# Designing a two-helix minibinder against a phasin protein from Paraburkholderia

Target, a phasin protein (the sequence may be one domain of it): MTEDKSPLPQALEVPASDQLLDSILEKAATAAQRTVEQFAKLASLARAIEQCNSSPARRAKLLFAFEEIAASAEANARLDAEFFQGLRNGQILKRELRRAHYEHVEADADSEVTILAPSTMTRH

Starting binder, 84 residues: SRIQKIIRISEEFAEELKDEAEEIKQLKKEVKELSKEGGEEDPERRKELYEEALEILSKLIKLGDKMAKIAKENQKTLAKIASS

This is the structural model for those sequences.
């Protein structure tokens, strides 16, 4: 009876649930920081192109590098958006929200039963 | 100038994402504090943190759309500069 509602699996999953959320936020932070670095590099390359006066070969190399990083940034944006959309729309975070809600509701239900809740209406 | 526009847009977007990265870092800190003691004693706060994480994901999706548009716009602008 208490084995079905054993705190042991819930205690183990509480760290696992927080670890899942922490992992999702870590991936989000990593993606955001990567994008920060990509756009800082685009700005730096644009400055180098603006300052490049008399070397057509160097200017061509800088333009090529800029285009490569901009294309990579566009591709990463699409992959990141698909990944985050999957996390948001998927059942993983929704399940964790439902588990947190059920733990809250279940604790209240135990207190209500102890406090003589009017659930006697549905005895049959 | 068109190059100065590229620099300004790229730096402004990088700063916007820095702010978002800091918001994510603060939320991670709150999640870590919740797991020490409050998570099982404060289920409403746990629910709020998960809801905040969902909002951050929604914001990152919108920023990803903005990122792709800016990257393409920068490519177009640079192509005009290269042809001159």
């Amino acid at each position: 009876m208490t084995e079905d509602k054993s705190p042991l699996p819930q205690a183990l999953e509480v760290p696992a649930s927080d670890q899942l959320l922490d992992s999702i936020l870590e991936k989000a932070a990593t993606a955001a920081q990567r994008t920060v670095e990509q756009f800082a590099k685009l700005a730096s390359l644009a400055r180098a192109i603006e300052q490049c006066n008399s070397s057509p070969a160097r200017r061509a190399k800088l333009l090529f590098a800029f285009e490569e990083i901009a294309a990579s940034a566009e591709a990463n944006a699409r992959l990141d958006a698909e990944f985050f959309q999957g996390l948001r729309n998927g059942q993983i975070l929704k399940r964790e929200l439902r588990r947190a809600h059920y733990e809250h509701v279940e604790a209240d239900a135990d207190s209500e039963v102890t406090i003589l809740a009017p659930s006697t209406m549905t005895r049959h | 100038s068109r190059i100065q526009k590229i620099i300004r847009i790229s730096e402004e977007f990088a700063e916007e994402l820095k702010d978002e990265a800091e918001e994510i870092k603060q939320l991670k800190k709150e999640v870590k504090e919740l797991s020490k003691e409050g998570g099982e004693e404060d289920p409403e706060r746990r629910k709020e943190l998960y809801e905040e994480a969902l909002e951050i994901l929604s914001k990152l999706i919108k920023l990803g759309d903005k990122m792709a548009k800016i990257a393409k716009e920068n490519q177009k602008t640079l192509a005009k500069i290269a042809s001159s």

Every structure and every binding effect described here is computed, and none has been measured in a laboratory.

## 1. K28R + A71L

The first candidate changes both helices of the binder. K28, midway along helix 1, forms salt bridges with the target's D22 and E26 and packs against L25. A71, in helix 2, has only the target's E74 for company.

Predicted binding is stronger than for the starting design, so this candidate becomes the incumbent. R28 keeps its salt bridge with D22 and now merely packs against E26, along with L25. L71 reaches much further, touching the target's F39, A70, A73 and E74. The larger nonpolar side chain at 71 is a plausible source of the gain, but the two swaps arrive together and neither can be credited alone.

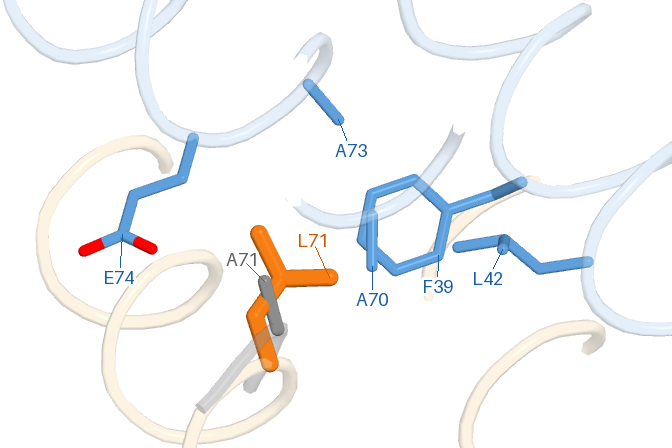
Close-up of A71L, with the old side chain in gray, the new one in orange and the target's F39, L42, A70, A73 and E74 in blue. The close-ups each come from a single predicted structure, whose polar contacts are dashed; the text counts only contacts that most of the models share.

## 2. I7A + I61T

I7, near the start of helix 1, packs on the target's A46 and R47. I61, in helix 2, lies against the target's F84, Q85 and R88. This candidate shortens the first side chain and makes the second smaller and more polar.

Predicted affinity is lower, and the incumbent stays. A7 now touches only A43 of the target. T61 forms an H-bond to the backbone of F84 and still packs on Q85 and R88, but no longer on the F84 side chain. Together the swaps remove a good deal of nonpolar surface, which may be the cost; this pair cannot show which position matters.

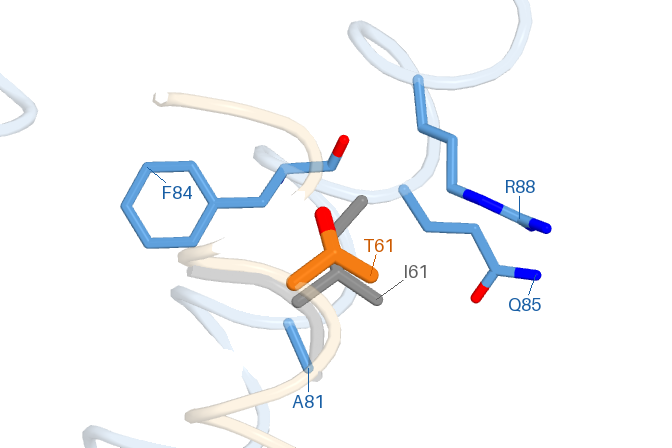
Close-up of I61T, with the target's A81, F84, Q85 and R88.

## 3. L17A + Q75R

L17, in the middle of helix 1, packs on the target's A32, T35 and V36. Q75, toward the end of helix 2, only grazes the target's E67. One swap trims a side chain and the other adds a positive charge.

This candidate takes over as the incumbent, with stronger predicted binding. A17 gives up A32 but holds on to T35 and V36. R75 forms salt bridges with the target's E67 and E74 and packs on A70 and A71. Opposite charges attract, so R75 looks well placed, yet the smaller residue at 17 could matter as much.

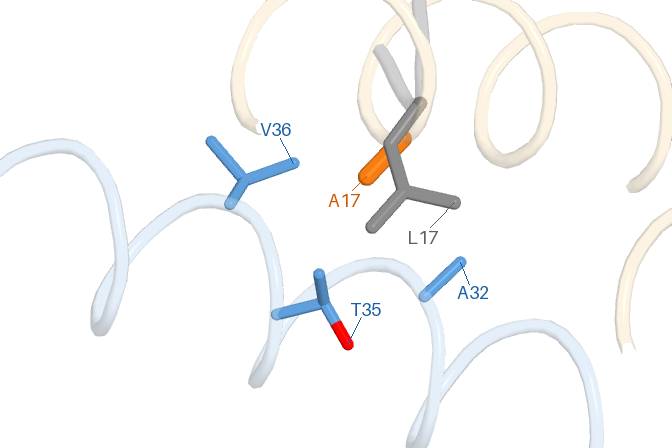
Close-up of L17A, with the target's A32, T35 and V36.

## 4. R28K + L49Q

Here position 28 returns to lysine. In the incumbent, R28 forms a salt bridge with the target's D22 and packs on L25 and E26. L49, near the start of helix 2, comes only marginally close to the target's L21.

Predicted binding is about the same, and the incumbent stays. K28 regains a salt bridge with E26 while keeping the one with D22, and Q49 is as marginal as L49 was. Elsewhere, the binder's R46 loses its salt bridge with the target's D18. Lysine and arginine both carry a positive charge, which probably explains why either serves beside these acids.

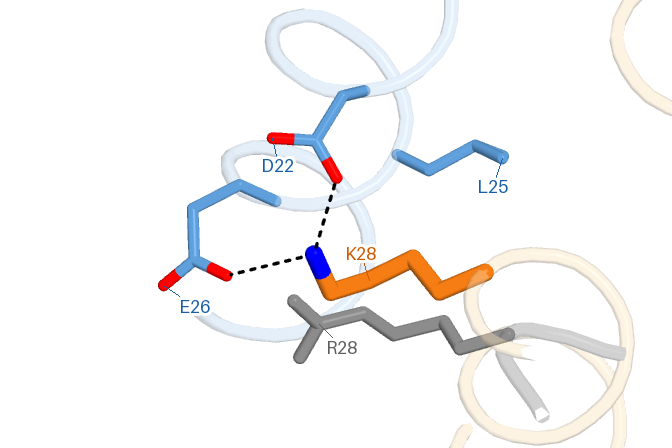
Close-up of R28K, with the target's D22, L25 and E26.

## 5. L60P + D65T

Both swaps fall in helix 2. L60 packs on the target's A28 and F84, while D65 has only a faint contact with A81.

The prediction shows no clear change in affinity, so the incumbent is kept. P60 still packs on A28 and F84, and T65 remains at the edge of A81. Some neighbors do shift: the binder's S58 loses its H-bond to the target's R88, and Y50 gains one to D18. Proline usually disturbs a helix, so its apparent harmlessness here deserves caution; the contacts do not explain it.

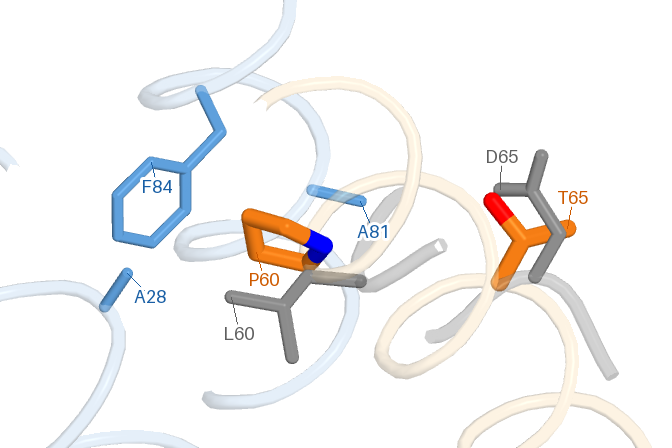
Close-up of L60P and D65T, with the old binder laid onto the new pose and the target's A28, A81 and F84 shown.

## 6. L34H + R75I

L34, near the end of helix 1, makes no lasting contact with the target. R75 holds salt bridges with the target's E67 and E74 and packs on A70 and A71. This candidate removes that charge and places a histidine at 34.

Predicted binding is level with the incumbent, which remains in place. H34 forms an H-bond to the target's D18 and packs against it. I75 loses both salt bridges but still packs on E67 and A70. The new polar contact at 34 may offset the lost charge pairs, or those pairs may be worth little; the two swaps together leave this open.

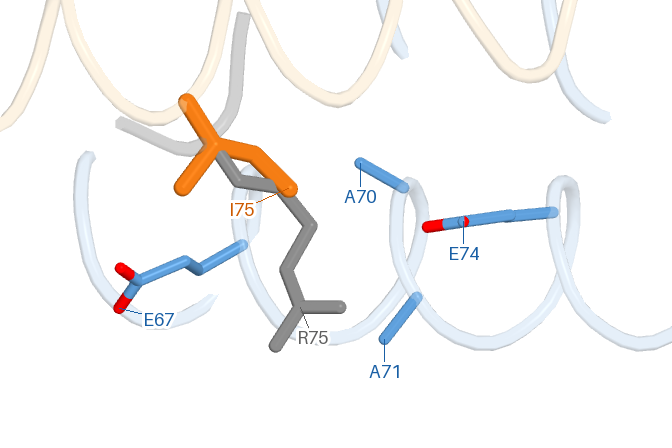
Close-up of R75I, with the target's E67, A70, A71 and E74.

## 7. A14R + L71K

Two nonpolar residues become positively charged. A14, in helix 1, packs on the target's F39. L71, opposite it in helix 2, packs on F39 as well, and on A70, A73 and E74.

Predicted affinity is far lower, and the incumbent stays. The binder settles differently on the target: R14 ends up against A81 and Q85, and K71 against A32 and T35, so neither touches F39. Charged side chains are poorly suited to a nonpolar surface such as this one, a likely reason for the large loss, though the share of each swap is unknown.

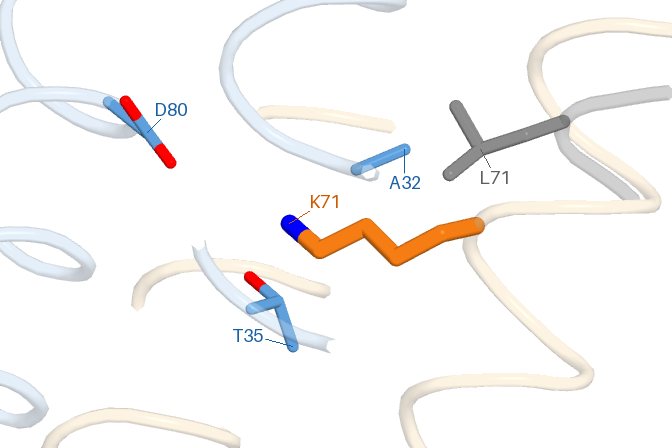
Close-up of L71K, with the old binder laid onto the new pose and the target's A32, T35 and D80 shown.

## 8. K18M + D65F

K18, in helix 1, sits at the fringe of the target's V36, and D65, in helix 2, is similarly marginal to A81. Both charged residues are replaced by nonpolar ones.

Little separates this candidate from the incumbent in predicted binding, and it is not carried forward. M18 now packs on V36, and F65 packs on the target's E74, A77 and R78. The binder also shifts its position, and L57 loses contact with the target's I24 and R88. Gains in nonpolar contact at 18 and 65 may simply be balanced by losses like these.

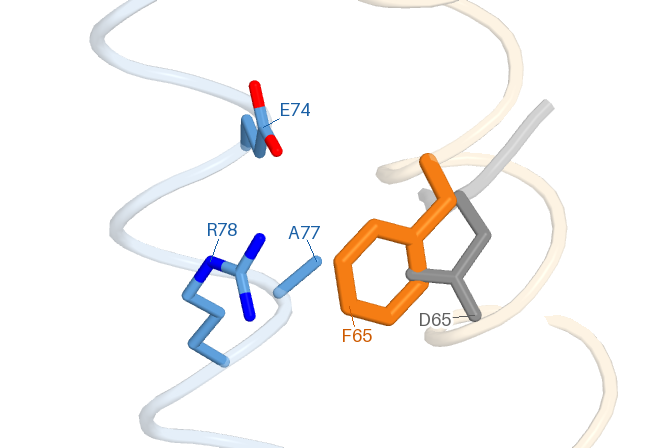
Close-up of D65F, with the old binder laid onto the new pose and the target's E74, A77 and R78 shown.

## 9. L49G + A68K

L49 again has only its slight contact with the target's L21. A68, in helix 2, packs on the target's R78. The swaps take one side chain away entirely and lengthen the other.

Predicted affinity holds steady, leaving the incumbent where it was. G49 stays just as close to L21, while K68 packs on A77 and no longer on R78. Lysine and arginine share the same charge, so K68 has no electrostatic reason to stay near R78. Neither position contributed much contact to begin with, which fits the flat result.

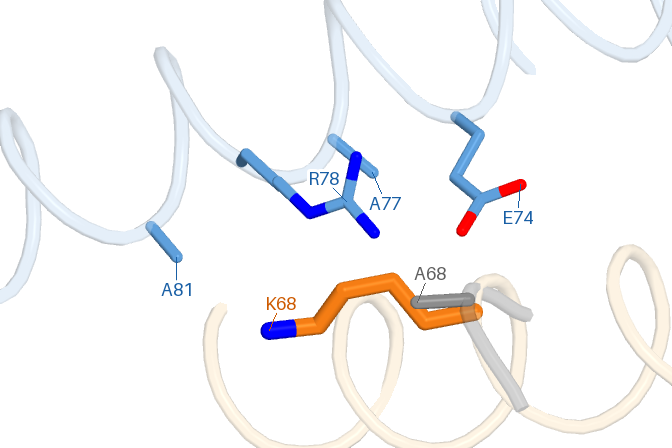
Close-up of A68K, with the target's E74, A77, R78 and A81.

## 10. I6L + A82G

I6, near the start of helix 1, packs on the target's F66. A82, close to the end of helix 2, makes slight contact with L63. Both swaps are small changes of shape or size.

The incumbent survives, because predicted binding is weaker here. L6 still packs on F66, and G82 is still beside L63, so the direct contacts explain little. Farther away, the binder's L57 loses the target's I24 and R88. Glycine makes helices more flexible, which may contribute, but the leucine at 6 cannot be excluded.

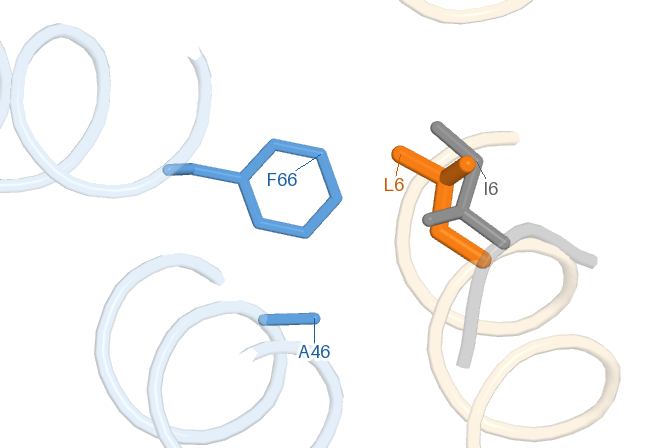
Close-up of I6L, with the target's A46 and F66.

## 11. R2K + Q4R

These swaps sit at the very start of the binder. R2 has no lasting contact with the target, whereas Q4 forms an H-bond to the target's E50 and packs on it.

In predicted affinity, the candidate and the incumbent are about equal, and the incumbent is retained. K2 remains free of the target. R4 replaces the H-bond with a salt bridge to the same E50 and still packs there. Since E50 already had a polar partner, adding a charge may bring little that is new.

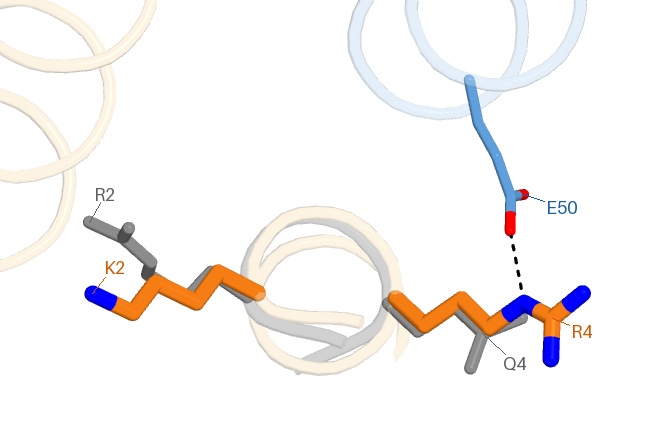
Close-up of Q4R and R2K, with the target's E50.

## 12. A17L + I81L

Position 17 returns to its original leucine. In the incumbent, A17 packs on the target's T35 and V36. I81, near the end of helix 2, is only just within reach of R59.

Weaker predicted binding rules this candidate out, and the incumbent stays. L17 recovers its contact with A32 and keeps T35 and V36, while L81 loses touch with the target. At the same time, the binder's S10 moves off A43 and A14 off F39. Extra bulk at 17 may crowd its neighbors, an inference that agrees with the earlier candidate carrying L17A, though both tests included a second swap.

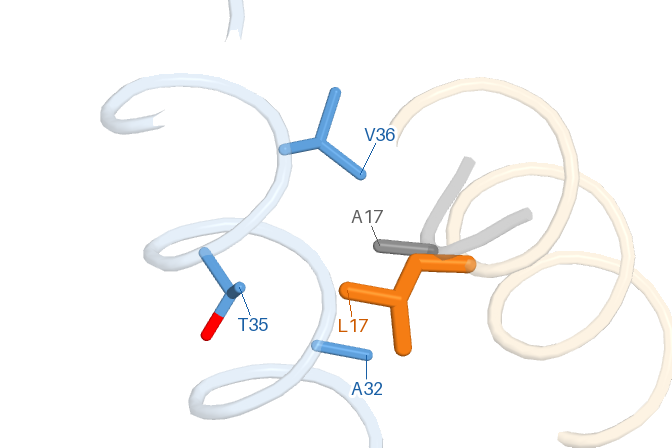
Close-up of A17L, with the target's A32, T35 and V36.

## 13. I6L + E11F

I6L returns with a new partner. I6 packs on the target's F66, and E11, one of the acidic residues in helix 1, forms a salt bridge with the target's R47.

Predicted binding is far weaker, so the incumbent is kept. L6 still packs on F66, but F11 finds no lasting contact at all, and the salt bridge with R47 is gone. Losing a negative charge opposite a positive one is the likeliest reason for the size of the drop, although I6L was also present in the other candidate that fared worse.

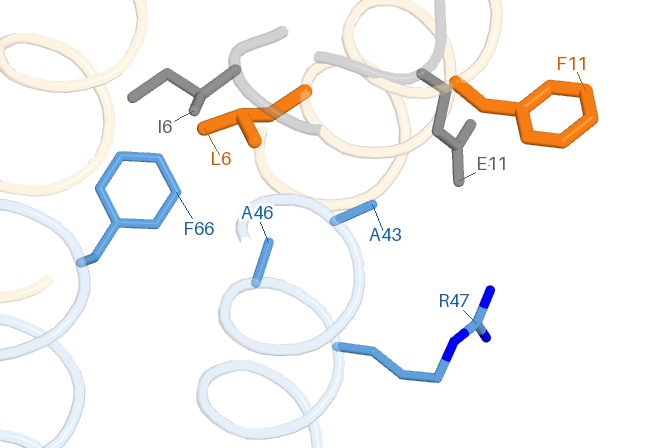
Close-up of I6L and E11F, with the target's A43, A46, R47 and F66.

## 14. I7A + L78M

I7A also reappears, now beside a change at 78. I7 packs on the target's A46 and R47, and L78, late in helix 2, packs on L63 and F66.

Predicted affinity is higher, and this candidate becomes the new incumbent. A7 keeps only R47. M78 holds L63 and F66 and adds I49, while the binder's S1 gains an H-bond to the target's E50. Methionine is long and flexible as well as nonpolar, which may suit this patch. I7A was part of a weaker candidate earlier, so its effect seems to depend on its company, and neither swap is isolated here.

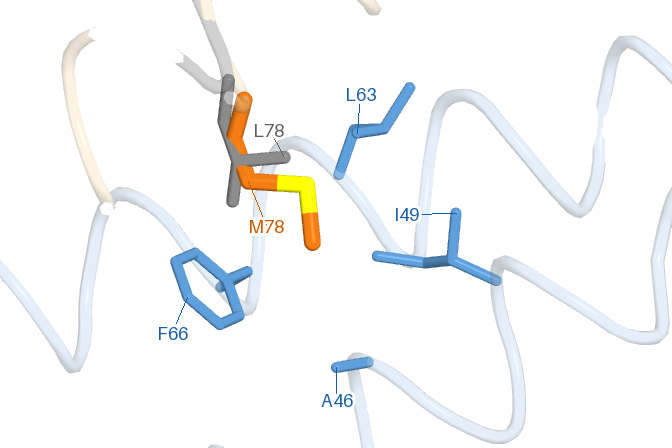
Close-up of L78M, with the target's A46, I49, L63 and F66.

## 15. A21L + K32R

A21, in helix 1, packs on the target's A32. K32, further along the same helix, approaches D22 without a firm contact. Both side chains grow.

Predicted binding does not move appreciably, and the incumbent stays. L21 touches A29 and Q33 as well as A32, and R32 forms a salt bridge with D22. The contacts alone would suggest a gain, so they do not explain this result. D22 already pairs with the binder's R28, which may make a second positive partner redundant.

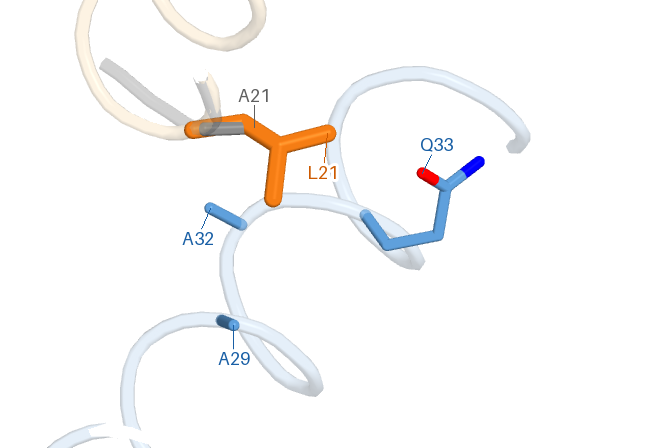
Close-up of A21L, with the target's A29, A32 and Q33.

## 16. L57F + I61T

In helix 2, L57 packs on the target's I24, F84, L87 and R88, and I61 packs on F84 and Q85. The first becomes aromatic, the second smaller and polar.

The incumbent is kept, with predicted affinity about the same. F57 leaves R88 but adds L25 and L93 to its contacts with I24, F84 and L87. T61 gives up F84, packs on Q85 and forms an H-bond to that residue's backbone. A larger nonpolar side chain at 57 may compensate for the smaller one at 61.

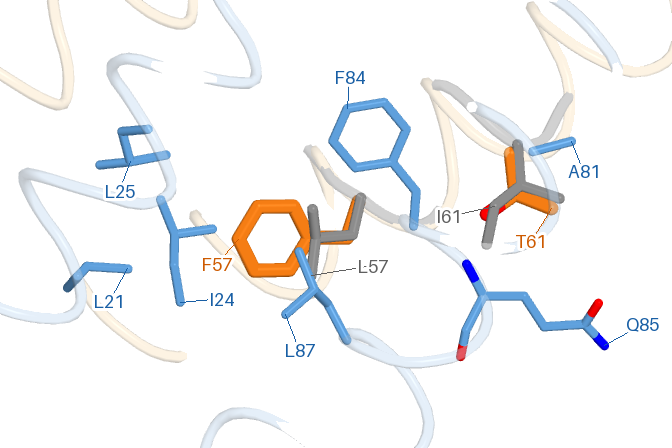
Close-up of L57F and I61T, with the target's L21, I24, L25, A81, F84, Q85 and L87.

## 17. A21L + L54Q

A21 still packs on the target's A32, and L54, in helix 2, packs on R88. This candidate enlarges the first and makes the second polar.

Again predicted binding is nearly identical, and the incumbent remains. L21 spreads over A29, A32 and Q33, while Q54 exchanges R88 for L93. The binder's Y50 gains an H-bond to D18, but S35 no longer packs there. Added nonpolar contact at 21 may balance the polar swap at 54, though the pair cannot confirm it.

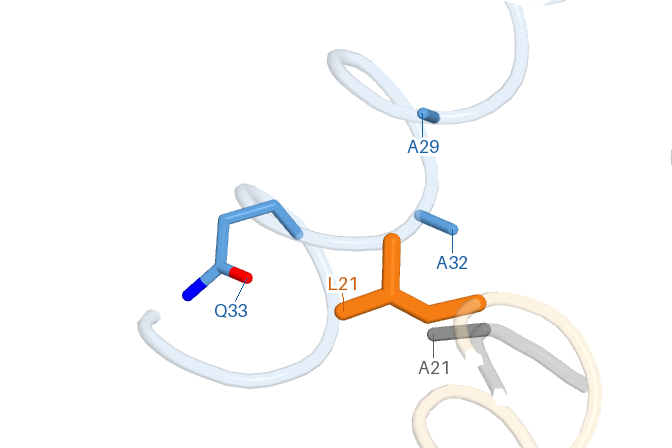
Close-up of A21L, with the target's A29, A32 and Q33.

## 18. G38S + I61T

G38 lies in the loop between the helices, away from the target. I61 packs on the target's F84 and Q85, as before.

Predicted affinity is much the same, so the incumbent is not replaced. S38 also stays clear of the target. T61 keeps Q85 and gains an H-bond to its backbone, at the expense of F84. That polar contact may make up for the lost nonpolar one.

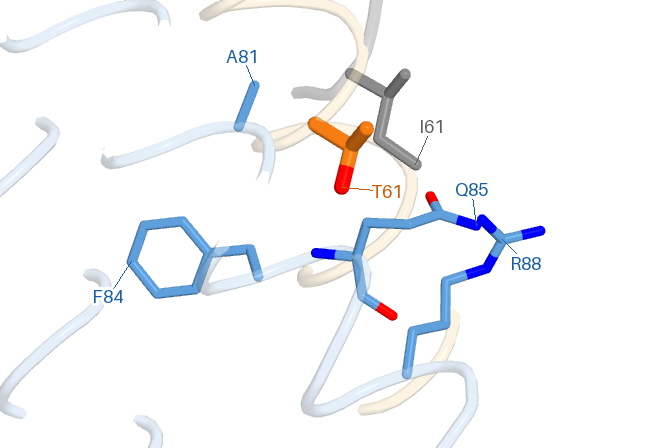
Close-up of I61T, with the target's A81, F84, Q85 and R88.

## The best design

The overall best is the candidate with I7A + L78M, which also carries K28R, A71L, L17A and Q75R. Its predicted binding is far stronger than that of the starting design.

Final binder: SRIQKIARISEEFAEEAKDEAEEIKQLRKEVKELSKEGGEEDPERRKELYEEALEILSKLIKLGDKMAKILKENRKTMAKIASS

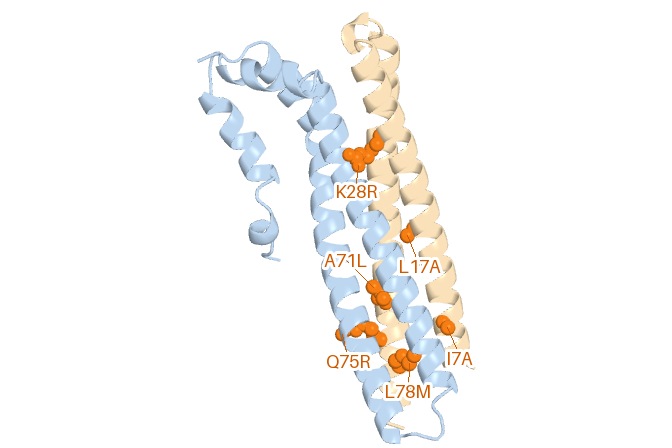
The whole final complex, with the target in pale blue, the binder in pale orange and the side chains that differ from the start as orange spheres.

## What this target wants from a binder

The predictions favor a nonpolar seam between the two helices, centered on the target's F39. Position 71 suits a large nonpolar side chain, and position 14 a small one; positive charge at both together is predicted to be very costly. Position 17 appears to prefer alanine to leucine, though each test included another swap.

Around this seam, charge should complement the target. An acid at 11 faces R47, and replacing it with an aromatic residue is best avoided. A positive residue at 28 faces D22 and E26, and lysine or arginine seems to do. Arginine at 75 can pair with E67 and E74, but isoleucine fares about as well there in the one candidate that tries it.

Near F66, position 78 accepts methionine, and isoleucine at 6 looks safer than leucine, which appears only in weaker candidates. Alanine at 7 has a mixed history. Positions 21, 49, 54, 57 and 61 look tolerant, with 61 less certain because threonine there was once part of a weaker pair. More contacts do not reliably mean stronger predicted binding: leucine at 21 touches more of the target and brings no clear gain.